# Substitutions in a minibinder against a Priestia B12-binding domain

A tryptophan on one of the target's helices is the landmark of this site, which also offers phenylalanines, aliphatic side chains and several acidic residues. The target is a B12-binding domain-containing protein from Priestia, and the binder is a 94-residue miniprotein that faces it with β-strands and loops.

Target sequence: MIGSLERLTELLLSGNQDEAWNIVWKKRQQGFDTFYIFQQFISVSMAQIGMMWEEDEISVADEHLATTTCDYVLSRYQLCIRQEVIKNEKKRSVFVYRK

Starting binder: SNSISKIVFVKLKNVSKVKKVFAALPPRTSETEEEIRKLLSEEKGLPKEVVDAVVELIKSAKEQGFNLVFLSISVFKDGTARILARSLIDPDLN

Every structure and outcome here is computed, and none is measured. Each variant is built on the working design, the best so far, and its substitutions are carried forward only if it outperforms that design.

## 1. F22V and R82Y

This variant underperforms badly in silico. In the starting binder, Phe22 rests on target Ser43 and Met46, and Arg82 forms a salt bridge with target Glu63. Valine has less reach and tyrosine lacks the charge, so either could contribute. The variant has no reliable pose.

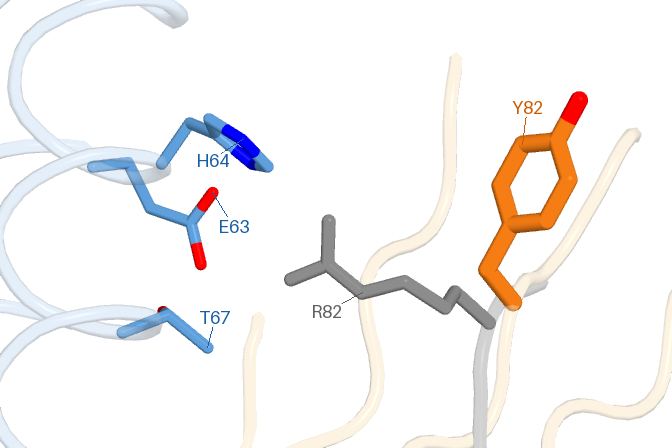
R82Y, laid onto the earlier pose near target Glu63, His64 and Thr67, with the old side chain gray, the new one orange and target residues blue. In every panel, a dashed line is a polar contact in that particular model; the text follows the consensus of the predictions, so the two can differ.

## 2. R82K and D92E

The modelled interaction gets weaker. Binder Arg82 pairs with target Glu63, while binder Asp92 pairs with target Arg28, touches Asp33 and hydrogen-bonds to the Thr34 backbone. Both substitutions conserve charge, yet no dependable pose emerges, suggesting that length or shape matters at one position at least.

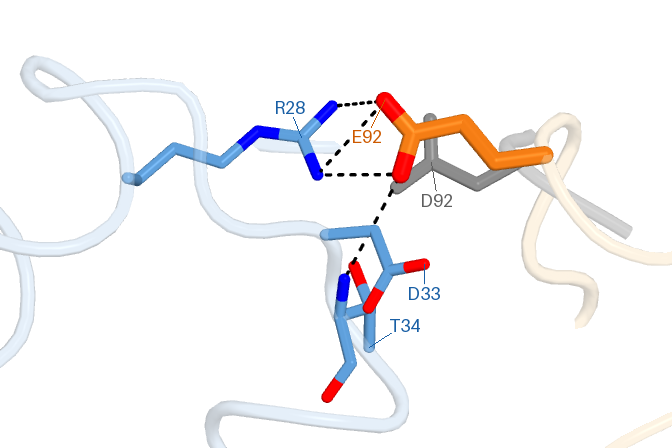
D92E beside target Arg28, Asp33 and Thr34.

## 3. K20R and I89V

By the model, this variant is less likely to bind. Binder Arg20 retains lysine's contacts with target Gly50, Trp53, Glu54 and Glu63, but loses the hydrogen bond to Thr67, perhaps because its broader tip fits differently. Binder position 89, on a loop, only grazes the target with either side chain.

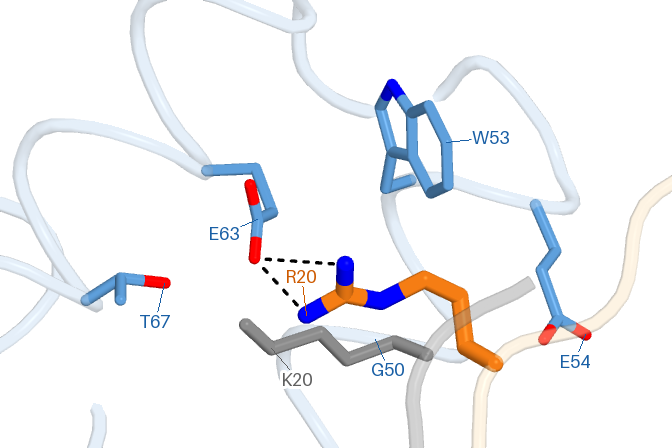
K20R among target Gly50, Trp53, Glu54, Glu63 and Thr67.

## 4. R82S and D90G

These substitutions are predicted to be very damaging, and the pose becomes uncertain. Serine cannot reproduce binder Arg82's salt bridge to target Glu63. Glycine removes the side chain of binder Asp90, which lies against and hydrogen-bonds to target Thr34, and may also loosen the loop.

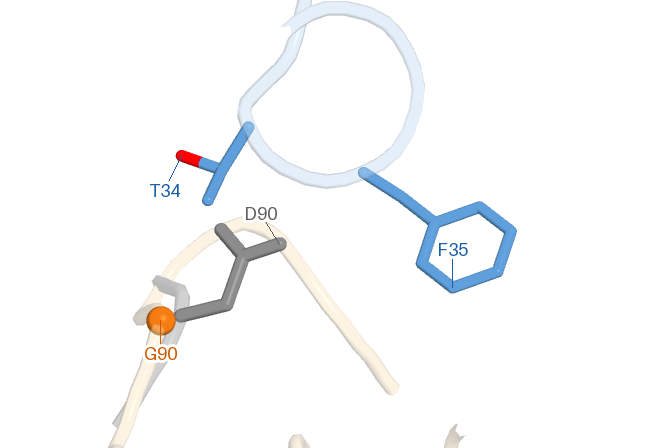
D90G near target Thr34 and Phe35.

## 5. R82A and L88N

The variant falls far behind the working design in silico. Alanine removes the charge facing target Glu63, and asparagine puts a polar amide where binder Leu88 sits against target Phe38 and Gln78. Without a settled pose, either loss remains a plausible cause.

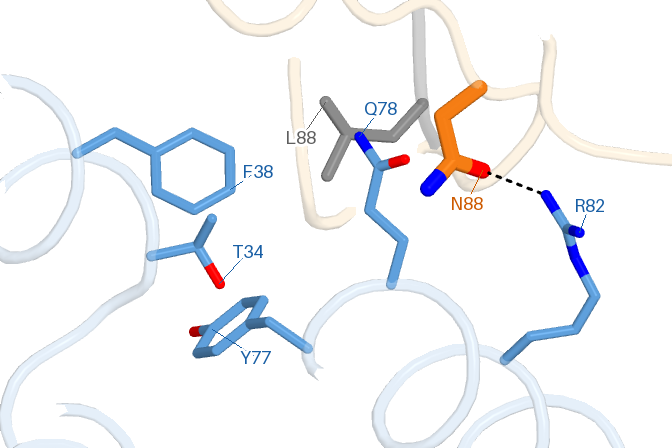
L88N with target Thr34, Phe38, Tyr77, Gln78 and Arg82.

## 6. K19F and D92N

This pair underperforms in silico. Binder Phe19 settles against target Glu54, which lysine only brushed. Neutral Asn92 gives up the salt bridge to target Arg28 and the contacts with Asp33 and Thr34. Binder Asp90 takes over the salt bridge, but Val18 loses target Glu54 and Pro91 loses target Ile81, so the compensation appears incomplete.

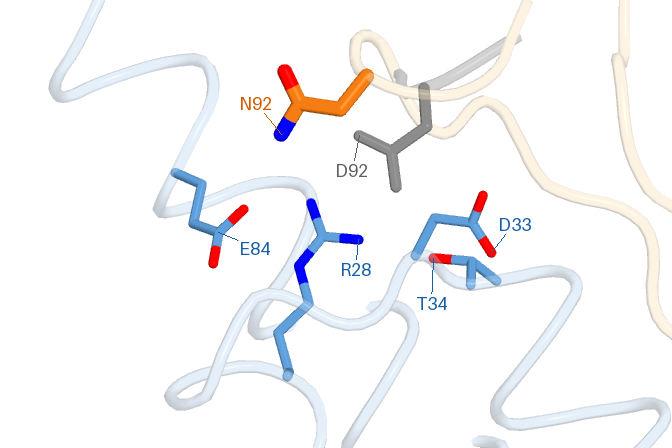
D92N near target Arg28, Asp33, Thr34 and Glu84.

## 7. S72L and L88K

The modelled interaction gets much weaker, with no trustworthy pose. Binder Ser72, on the third strand, only skims target Thr67, so it has little contact to lose. Lysine at binder position 88 would bring a charge against target Phe38, a likely liability, although leucine's effect cannot be separated.

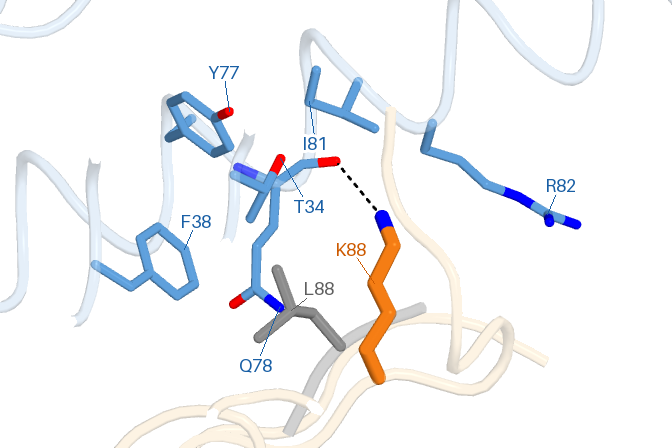
L88K with target Thr34, Phe38, Tyr77, Gln78, Ile81 and Arg82.

## 8. F70M and L84H

This variant outperforms the starting binder by a wide margin in silico and becomes the working design. Binder Met70 keeps phenylalanine's contacts with target Phe38 and Leu74 but releases Ile42, while binder Phe22 gains Ile42 and Cys70. A flexible methionine may let these neighbouring side chains fit together better.

Binder His84 lightly touches target Asp71, where leucine grazed Thr67. Neither substitution can be credited alone. Binder Arg82 loses its salt bridge to target Glu63, so a good prediction does not strictly require that bridge.

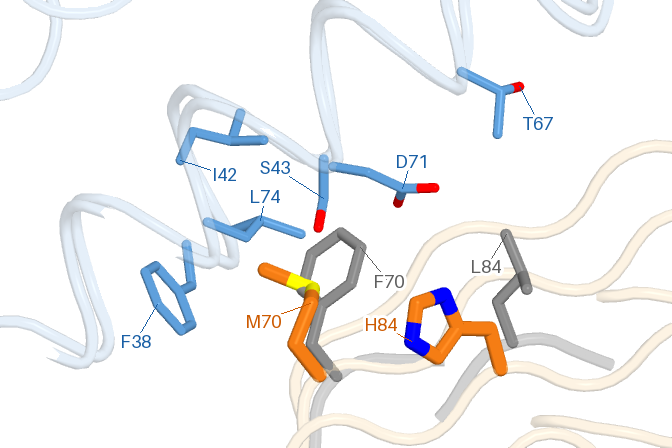
F70M and L84H with target Phe38, Ile42, Ser43, Thr67, Asp71 and Leu74.

## 9. S1M, V21L and A24S

The model makes this variant far less likely to bind and cannot place it reliably. Binder Ser1 and Val21 have no stable target contacts. Binder Ala24 nestles against target Phe35, Phe38 and Gln39, with a backbone hydrogen bond to Gln39, and a hydroxyl may suit that aromatic setting poorly.

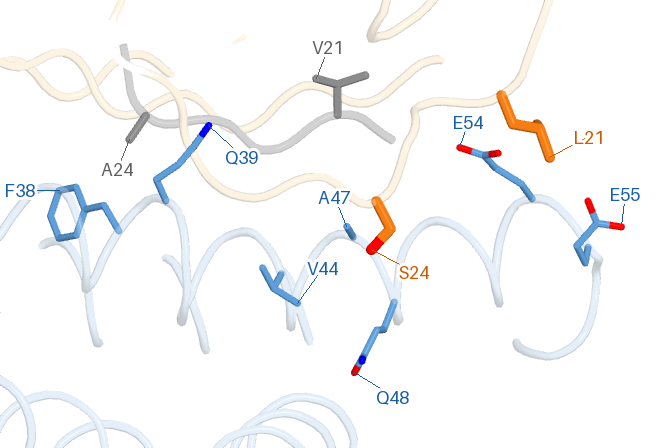
A24S and V21L, laid onto the earlier pose near target Phe38, Gln39, Val44, Ala47, Gln48, Glu54 and Glu55.

## 10. L88K and D92N

Together these are predicted to be highly damaging, leaving the pose unresolved. Binder Leu88 no longer offers a nonpolar side chain to target Phe38, and binder Asp92 loses the charge that pairs with target Arg28. Both substitutions have already appeared in weaker predictions with other partners.

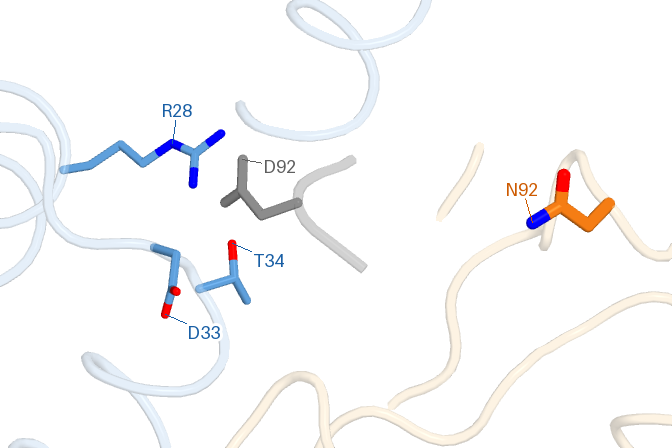
D92N, laid onto the earlier pose beside target Arg28, Asp33 and Thr34.

## 11. T29V and E56K

The modelled interaction gets stronger, and both substitutions join the working design. Neither binder position, 29 in a loop or 56 in a helix, steadily touches the target before or after. The only contact change is that binder Arg86 leaves target Ser75, so the interface does not explain the gain.

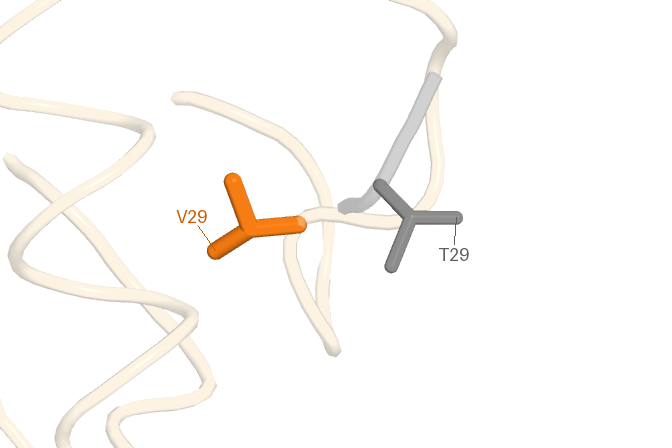
T29V, with the old binder laid onto the new pose and no target residue close enough to draw.

## 12. S5A, A24S and S72F

This combination underperforms heavily in silico and yields no convincing pose. Binder Ser5 has no stable target contact, and Ser72 only brushes target Thr67. Serine again replaces binder Ala24 beside target Phe35 and Phe38, making it a suspect, though the bulk added at position 72 could also matter.

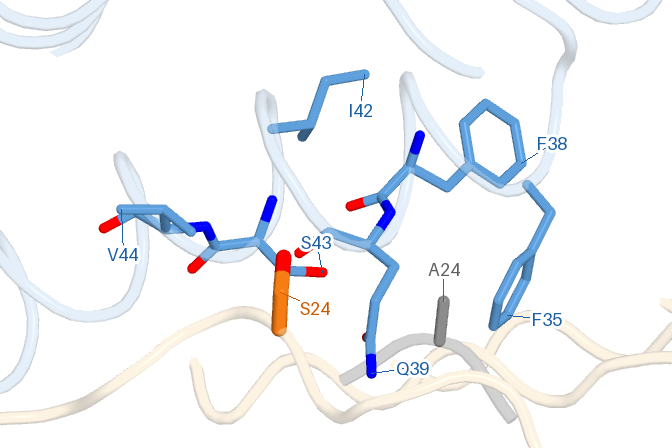
A24S, laid onto the earlier pose near target Phe35, Phe38, Gln39, Ile42, Ser43 and Val44.

## 13. A24S and I89N

Binding is much less likely, by the model. Binder Ser24 loses alanine's contacts with target Phe35, Phe38 and Gln39, including the backbone hydrogen bond, and merely grazes Ala47. Binder position 89 makes no lasting contact in either form, which points toward A24S as the larger problem.

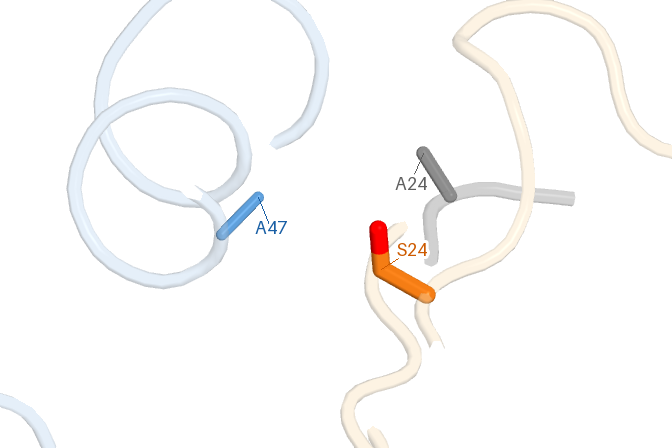
A24S near target Ala47, with the old binder laid onto the new pose.

## 14. S1M and I89N

The pair is predicted to be damaging. The binder's first residue skims the target's Arg82 as either serine or methionine, and binder Asn89, like isoleucine, finds no steady partner. These contacts offer no explanation for the decline.

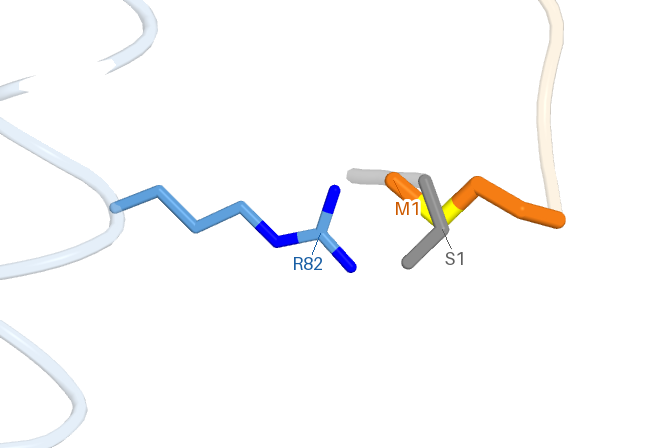
S1M beside target Arg82.

## 15. S5A, S72F and I89N

These substitutions are predicted to be advantageous, and all enter the working design. Binder Phe72 lies against target Met46, Thr67, Cys70 and Leu74, plausibly filling a largely nonpolar space that serine left open. Binder Asn89 gains a backbone hydrogen bond to target Gln78, and Ala5 just reaches target Asp71.

The pose shifts: binder Ser3 meets target Gln78, Val18 leaves Trp53, and Lys20 leaves Gly50 and trades its hydrogen bond with Glu54 for one to the Trp53 backbone. Variant 12 also carries S5A and S72F, so their value seems to depend on keeping Ala24, adding Asn89, or both.

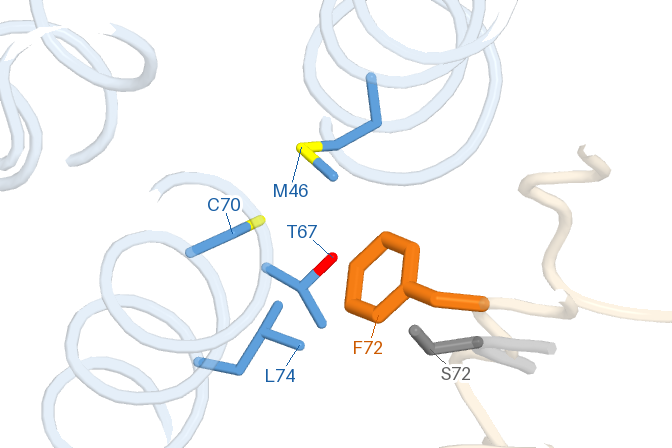
S72F among target Met46, Thr67, Cys70 and Leu74.

## 16. V21L and N67T

The modelled interaction weakens sharply, and no firm pose remains. Binder Val21 only brushes target Trp53 and Glu54, and binder Asn67 has no steady contact. Both lie on strands, so a disturbed sheet is possible, but the contacts do not account for the result.

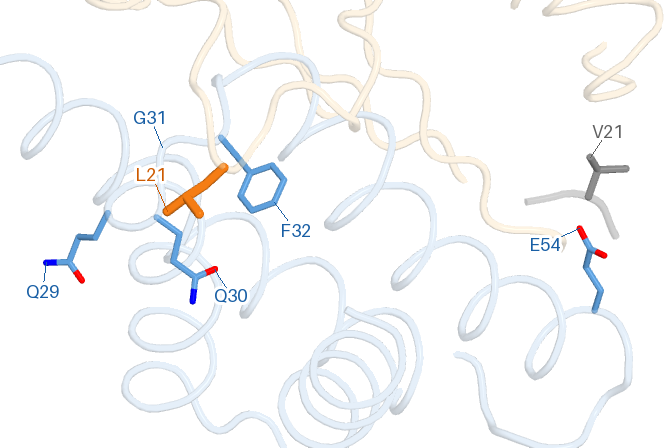
V21L, laid onto the earlier pose near target Gln29, Gln30, Gly31, Phe32 and Glu54.

## The resulting design and the target's preferences

The best design is variant 15, carrying S5A, T29V, E56K, F70M, S72F, L84H and I89N. It far outperforms the starting binder in silico, and its interface is predicted with confidence.

Final binder: SNSIAKIVFVKLKNVSKVKKVFAALPPRVSETEEEIRKLLSEEKGLPKEVVDAVVKLIKSAKEQGFNLVMLFISVFKDGTARIHARSLNDPDLN

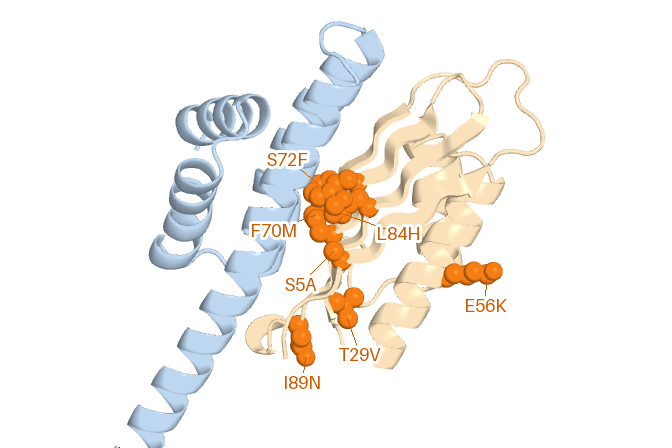
The final complex, with the target pale blue, the binder pale orange and side chains that differ from the start as orange spheres.

The predictions favor a nonpolar sheet face across the target's helices. In the final model, binder Leu68, Met70 and Leu88 cover target Phe38, while Phe72 sits against Met46, Cys70 and Leu74. Binder Phe22 and Phe76, together with Lys20, flank target Trp53. Small Ala24 now rests on target Ser43, and binder Pro26 lies against Phe35, Phe38 and Gln39.

Around this core, the models favor complementary charges. Binder Lys20 pairs with target Asp56, Arg82 with Glu63, Arg86 with Asp71 and Asp92 with Arg28. Hydrogen bonds run from binder His84 to target Asp71, from Asp90 to Thr34, and from the Asn89 backbone to Gln78.

The predictions disfavor polar or charged replacements for binder Leu88, serine at 24, leucine at 21, and every tested replacement for Arg82 or Asp92. Each was tried alongside other substitutions, so these warnings are inferences. Overall, the models favor filling the nonpolar centre while preserving the charged rim.